The starting design is a 93-residue helical minibinder that lays its first and third helices against an HTH merR-type domain-containing protein from an unclassified Terrabacter. All structures and binding outcomes here are computed predictions; none is measured in an assay.

Target: MVVAASDTHEPGVYAGPCDICGDELYAKPGARVVHCRLCNVDYDVEPRRQKLLKKAESKLLGAADIARVLTGVGLKVTPERVRTWIAREQLKPAGIDRARRPLYRLRDAQRLAEQGPFKATRQAA

Starting design: SLSYEELYMRKRDYRKMASNASSPEEMKRYAEKAVEALEAMVRVAKSDGTFDREQREELRYMFEYVVEFMKKNPPFSDEAVEEVKRKAERLLQ

Backbone model:
């Protein structure tokens, strides 16, 4: 029972709630502006993403949650990639939760994702 | 006793000391200490009840990194490498 979806649309990049109505806004990948249909207002995506990331700067998460959150903001981070960072001593535990599972600092993982093994692709064009 | 986080830092420090060792004997001693810290991490995870599939995979990756280090460095025989691999398989069941 293996189902492969051949028509995949990447989920939008989370841009936070509308400042007016609180509706959760998702911009298309690469879009510079996100529109709230309920309030007919536009927001710049990148400043909002930076505010969200700064707000989450010290958040402690397990490795799977780090992968999910960073993928949700467009950084394409798999659980295996996070495990590799941990194993290669690039990402260290920063705490434990109530269930005593190791937690890692989201901002540390974000920095690793932004440095990426694809450093040469930063100058595409 | 030491926490998972403290043991991780010890494992990292010993692995780095092995990498910077001035003799084969020193390198072997520090690598052994790094493996011992990993063993202790497994025991803490099992004792704390956190040893699920995700935790097992994290620890497996850490053992693989130490094995990789040992393979790259001359004082470690193929037999020594296999002993650590077998230890990891047994511990992570």

The binder's first helix covers the target's loop from Glu89 to Pro93, and its third lies along the target's helix from Arg83 to Arg88. Between them, the binder's Asp48, Thr50 and Asp52 meet the target's Arg100 and Arg101. This design is the current lead until a mutant improves on it.

How would p.Glu5Lys + p.Arg15Glu change engagement with the target? Predicted engagement weakens sharply, with no reliable placement of the binder. Both mutations reverse charges in its first helix, where Glu5 rests on the target's Pro93 and Ala94 and Arg15 pairs with the target's Glu89. Glu15 may repel Glu89, though either mutation could be responsible.

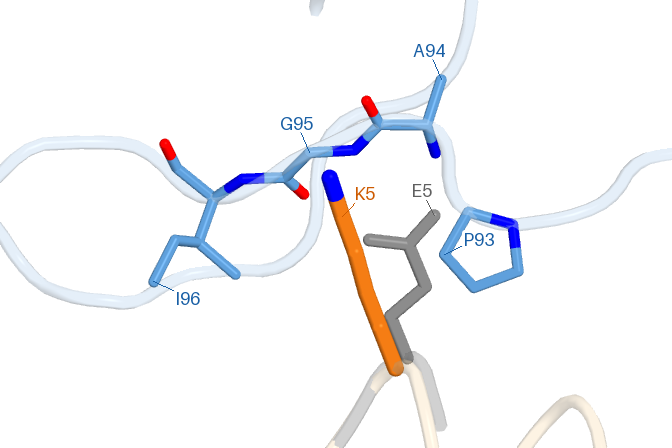
The binder's p.Glu5Lys, overlaid on the earlier pose near the target's Pro93 and Ala94, with the old side chain gray, the new one orange and target residues blue. These views use one predicted model apiece and draw its polar contacts as dashes; the text follows the consensus of the predictions, so the two can differ.

Is the p.Asp52Tyr mutant a tighter or looser binder than the current lead? Much looser, by prediction, and its position becomes uncertain. The binder's loop residue Asp52 forms a salt bridge with the target's Arg101, which a bulky, neutral ring cannot reproduce.

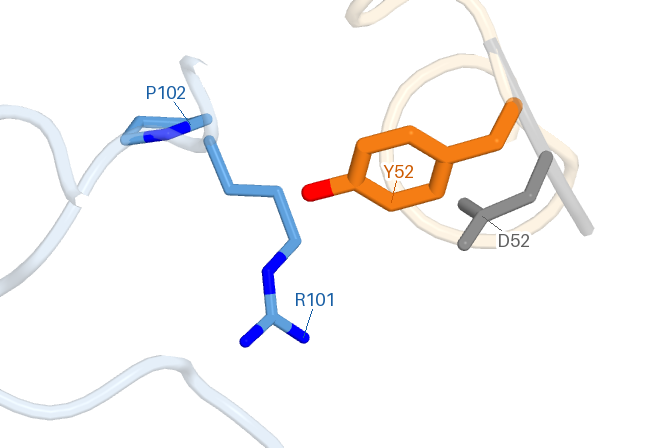
The binder's p.Asp52Tyr beside the target's Arg101 and Pro102.

Does p.Glu54Gln + p.Glu68Asp leave binding better or worse? Worse, in the model. In the binder's third helix, Glu54 pairs with the target's Arg101 and hydrogen-bonds to the Ala64 backbone, whereas neutral Gln54 only grazes Ala64 and Arg83. The binder's Glu68 pairs with the target's Arg88, which shorter Asp68 apparently cannot reach. A new contact from the binder's Glu58 to Arg83 does not compensate.

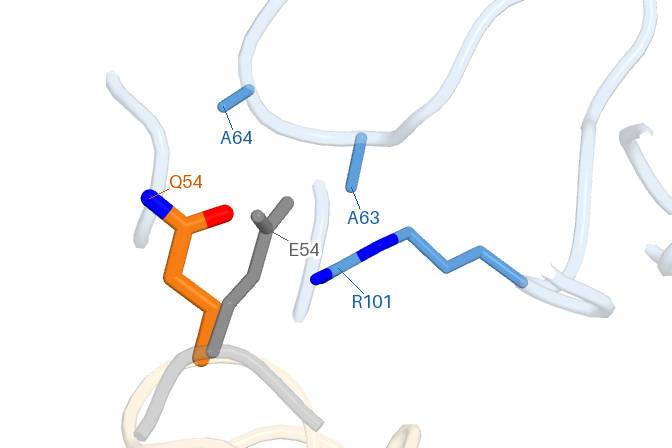
The binder's p.Glu54Gln near the target's Ala63, Ala64 and Arg101.

Suppose p.Lys11Val is introduced: what happens to binding? It is predicted to weaken greatly, leaving no dependable pose. Lys11, in the binder's first helix, forms a salt bridge with the target's Glu89, and valine lacks both the reach and the charge.

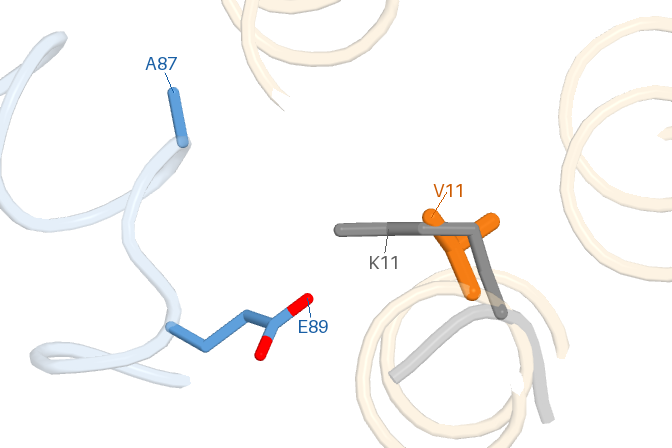
The binder's p.Lys11Val, overlaid on the earlier pose near the target's Ala87 and Glu89.

Good or bad for binding: p.Glu58Thr + p.Tyr65Phe? Good, as computed, and this mutant becomes the current lead. In the binder's third helix, Thr58 trades glutamate's hydrogen bond to the target's Tyr104 for packing against Arg83 and Ile86. Phe65 covers the target's Ala87, Arg88 and Glu89 just as tyrosine does. Meanwhile, the binder's Glu54 leaves Ala64 and Arg101 to pair with Arg83. This mutant alone cannot show which mutation matters.

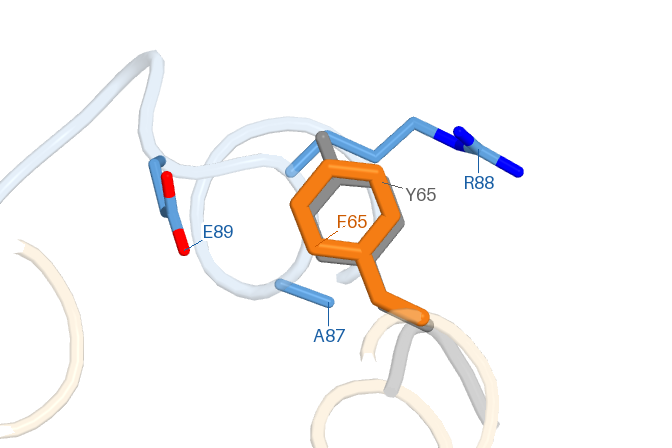
The binder's p.Tyr65Phe beside the target's Ala87, Arg88 and Glu89.

How would p.Tyr8Trp alter engagement? Modelled engagement falls steeply, and the binder finds no settled position. Its first-helix Tyr8 nestles against the target's Ile86, Lys92 and Pro93 and hydrogen-bonds to the backbone of Ile86 and Leu91. The larger ring may not fit that arrangement in this design.

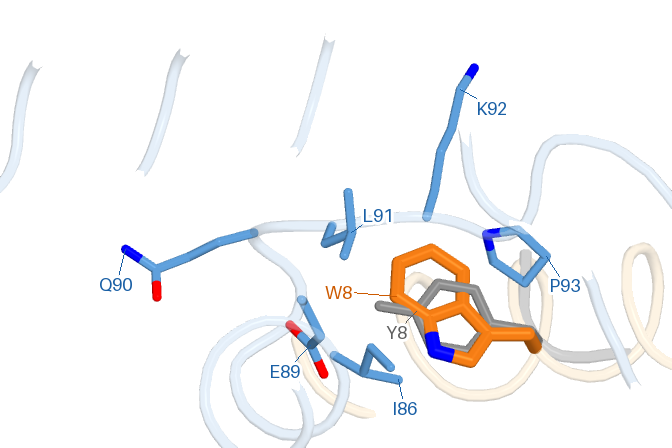
The binder's p.Tyr8Trp among the target's Ile86, Leu91, Lys92 and Pro93.

Relative to the current lead, is p.Tyr8Met + p.Tyr61Thr tighter or looser? It is predicted to be far looser, without a trustworthy pose. Methionine cannot make Tyr8's hydrogen bonds, and threonine removes the third-helix ring lying against the target's Arg83. Either loss might suffice.

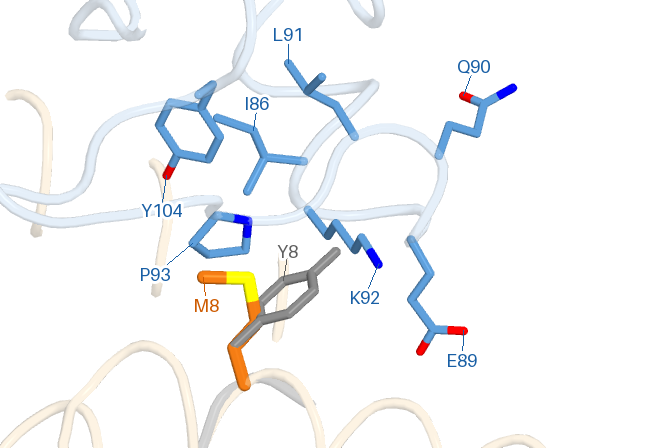
The binder's p.Tyr8Met, overlaid on the earlier pose near the target's Ile86, Leu91 and Pro93.

Does p.Tyr61Ala leave the binder better or worse at binding? Much worse in the prediction, which cannot place it reliably. Aromatic rings pack well along arginine, and alanine's methyl group probably leaves the target's Arg83 without that cover.

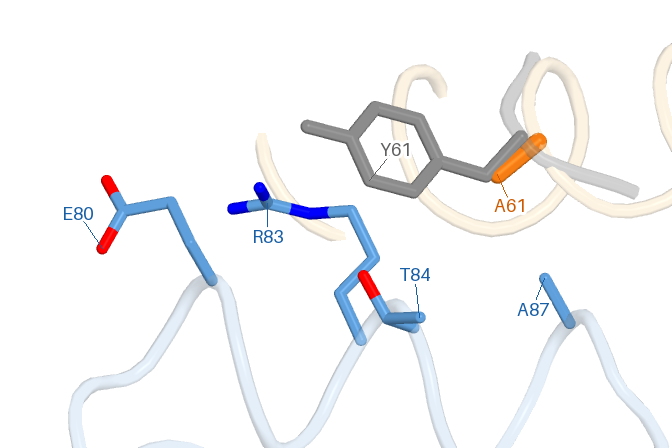
The binder's p.Tyr61Ala near the target's Glu80, Arg83 and Thr84.

Suppose the binder carries p.Glu5Leu + p.Tyr61Phe: what follows? Little change in predicted binding, so the current lead stays. Leu5 keeps the contacts with the target's Pro93 and Ala94 and adds Gly95, while Phe61 keeps Arg83 and adds Glu80. Extra contacts need not bring a gain.

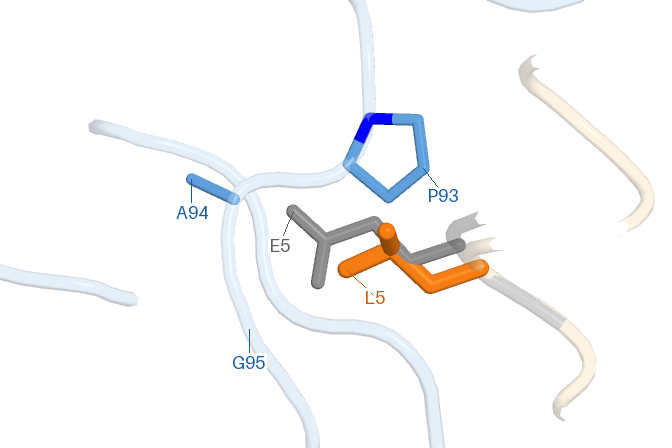
The binder's p.Glu5Leu beside the target's Pro93, Ala94 and Gly95.

Is p.Glu5Val good or bad for binding? Good, by prediction, and it joins the current lead. Where glutamate touches the target's Pro93 and Ala94, valine sits against Pro93, Ile96 and Pro102. Its compact, branched shape seems to suit this nonpolar patch, which leucine does not engage in the same way.

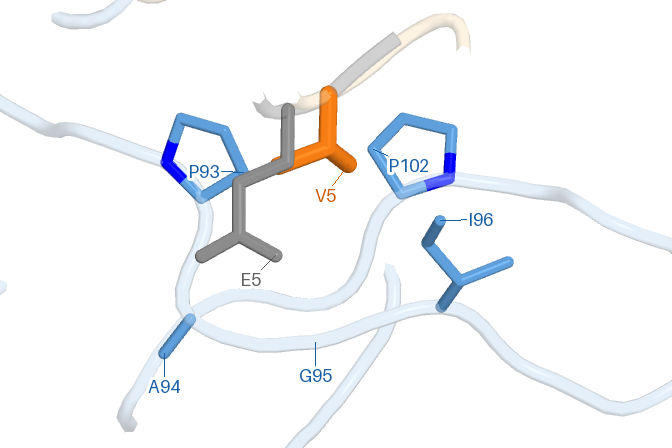
The binder's p.Glu5Val among the target's Pro93, Ile96 and Pro102.

What would p.Lys11Asp do to engagement? Computed engagement drops heavily, and the pose becomes unreliable. The salt bridge to the target's Glu89 gives way to a likely repulsion. Since neutral valine also fares badly, losing lysine may be damaging enough.

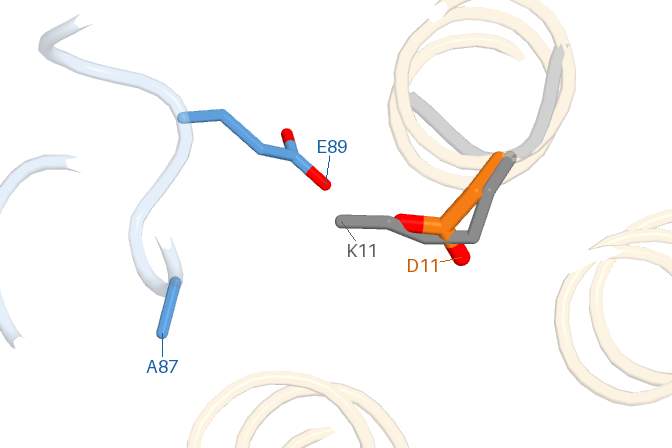
The binder's p.Lys11Asp, overlaid on the earlier pose near the target's Ala87 and Glu89.

Is p.Met62Leu + p.Phe65Lys a tighter or looser binder? Far looser, the model suggests, with no clear docking position. The binder's third-helix Met62 and Phe65 both cover the target's Ala87. Leucine reshapes that cover, and lysine replaces a ring with a positive charge near the target's Arg88. Their effects cannot be separated.

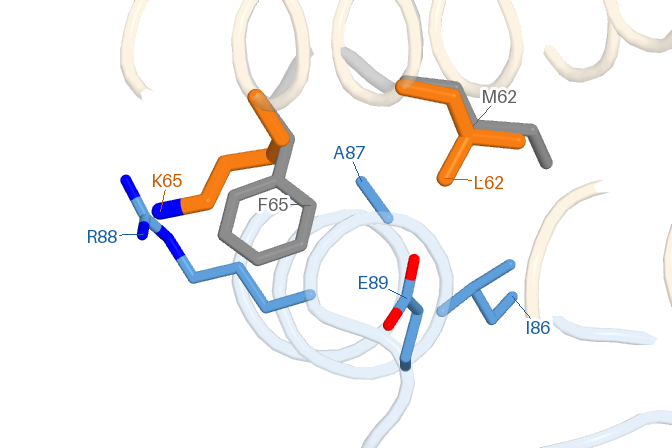
The binder's p.Met62Leu + p.Phe65Lys, overlaid on the earlier pose near the target's Ala87, Arg88 and Glu89.

With p.Lys11Leu + p.Glu54Asp + p.Gln55Leu, does the binder hold the target better or worse than the current lead? Predicted binding is much worse, and no convincing complex forms. Leu11 cannot pair with the target's Glu89, Asp54 shortens the acid reaching Arg83, and Leu55 replaces a third-helix glutamine that only brushes Pro102. Losing Lys11 could explain this, so the other mutations remain unjudged.

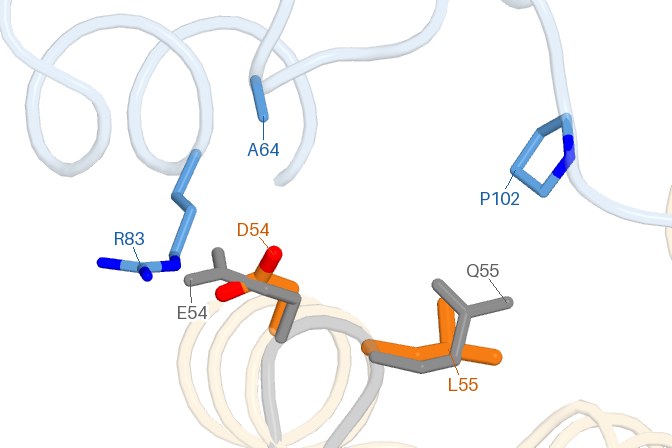
The binder's p.Glu54Asp + p.Gln55Leu, overlaid on the earlier pose near the target's Arg83 and Pro102.

Suppose p.Phe65Tyr restores the hydroxyl: what happens? Predicted binding hardly moves, and Phe65 stays. Both rings cover the target's Ala87, Arg88 and Glu89. The hydroxyl seems unimportant, which points to Thr58 as the likelier source of the earlier joint gain.

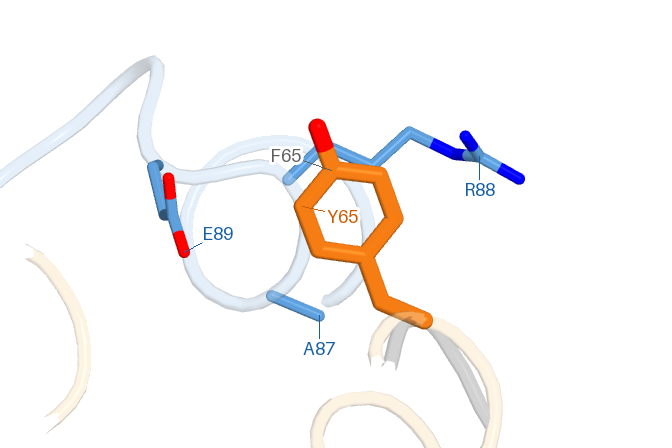
The binder's p.Phe65Tyr beside the target's Ala87, Arg88 and Glu89.

Good or bad for binding: p.Tyr61Phe alone? Neither, as modelled, so Tyr61 remains. Phenylalanine keeps the contact with the target's Arg83 and also touches Glu80 and Thr84. Set beside the alanine mutant, this suggests that the ring matters more than its hydroxyl.

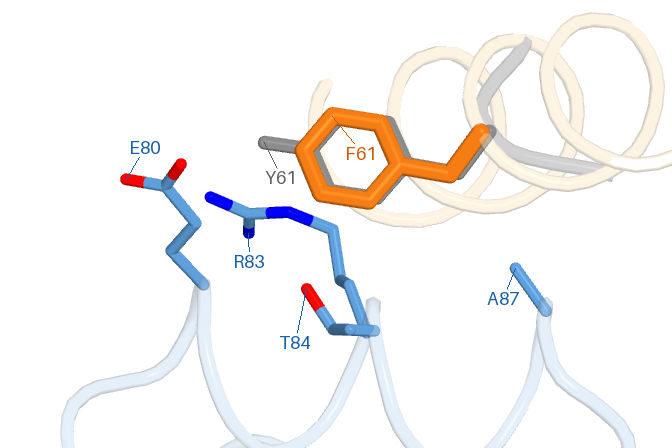
The binder's p.Tyr61Phe beside the target's Glu80, Arg83 and Thr84.

How would p.Met9Ser + p.Lys11His + p.Phe65Trp affect engagement? Predicted engagement is far weaker, with the binder's placement in doubt. Serine shrinks the first-helix side chain touching the target's Lys92, mostly neutral histidine is a poor partner for Glu89, and tryptophan adds bulk over Ala87 and Arg88. Again, losing Lys11 may be enough.

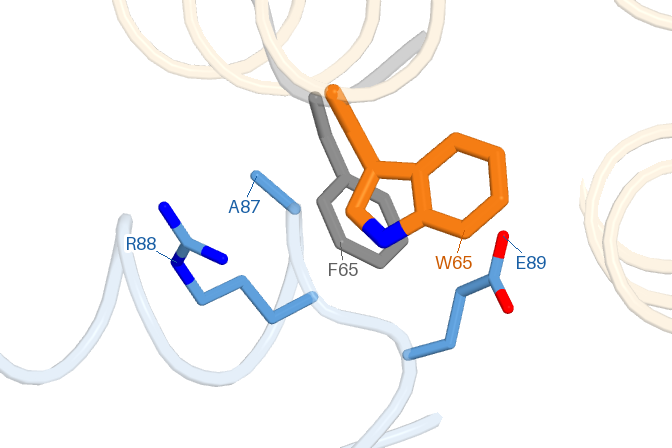
The binder's p.Phe65Trp, overlaid on the earlier pose near the target's Ala87, Arg88 and Glu89.

Is p.Thr58Asp + p.Phe65Tyr tighter or looser than the current lead? Neither; predicted affinity is about equal, and the lead stands. Asp58 exchanges threonine's contact with the target's Ile86 for a salt bridge with Arg83, while Tyr65 keeps the ring's contacts. Position 58 apparently accepts a short side chain in either role.

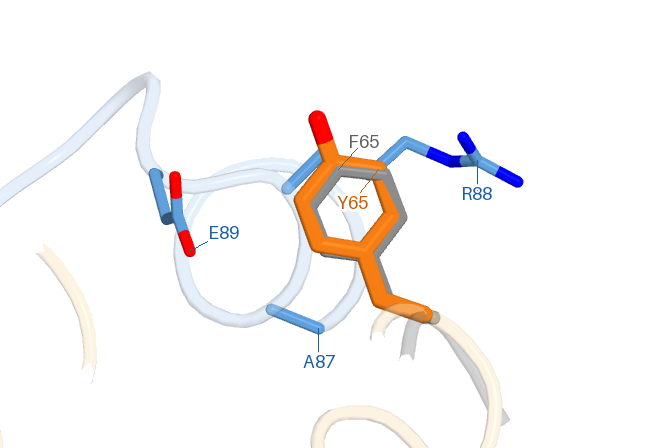
The binder's p.Phe65Tyr near the target's Ala87, Arg88 and Glu89.

Does p.Tyr8Trp + p.Thr50Ile + p.Gln55Ile leave binding better or worse? Better, by prediction, making this the current lead. Trp8 keeps the hydrogen bond to the target's Ile86 backbone, loses the one to Leu91, and adds Glu89 to its packing against Ile86, Lys92 and Pro93. In the binder's loop, Ile50 lies against the target's Arg100 and Arg101 as threonine does, and in its third helix Ile55 turns a glancing touch on Pro102 into real packing. No single mutation can take the credit. Tryptophan fares badly earlier without Val5, Ile50 and Ile55, so its surroundings probably matter, though the contacts do not show how.

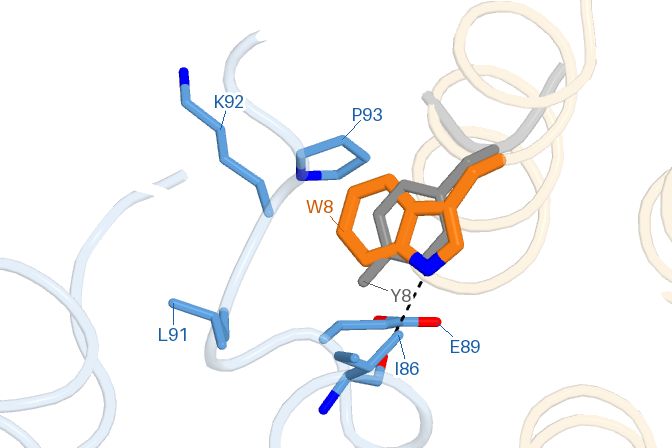
The binder's p.Tyr8Trp among the target's Ile86, Glu89, Lys92 and Pro93.

This last mutant is the best overall and is predicted to bind far better than the starting design, with a confidently modelled interface. It carries p.Glu5Val + p.Tyr8Trp + p.Thr50Ile + p.Gln55Ile + p.Glu58Thr + p.Tyr65Phe.

Final design: SLSYVELWMRKRDYRKMASNASSPEEMKRYAEKAVEALEAMVRVAKSDGIFDREIRETLRYMFEFVVEFMKKNPPFSDEAVEEVKRKAERLLQ

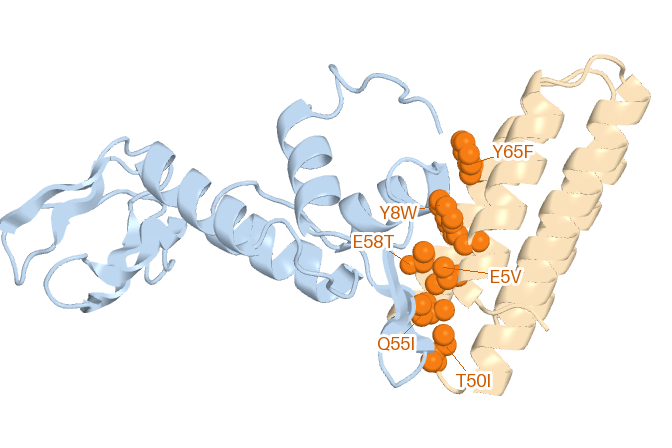
The final complex, with the target pale blue, the binder pale orange and side chains that differ from the start shown as orange spheres.

For this target, the predictions favor matched charges around a nonpolar and aromatic contact surface. The binder's Lys11 and Arg15 face the target's Glu89, while its Asp52, Glu54 and Glu68 meet Arg101, Arg83 and Arg88 respectively. Evidence is strongest for Lys11 and Asp52, each tested alone.

The predictions also favor valine at binder position 5 against the target's Pro93, Ile96 and Pro102, short threonine or aspartate at 58, and tyrosine or phenylalanine at 61 and 65, over the target's Arg83 and Ala87. Position 8 suits a ring that can hydrogen-bond to the target's Ile86 backbone, with tryptophan favored only in the final combination, alongside Ile50 and Ile55. They argue against replacing Lys11, removing or reversing the paired charges, stripping the ring from position 61, and assuming that a mutation behaves alike in every background.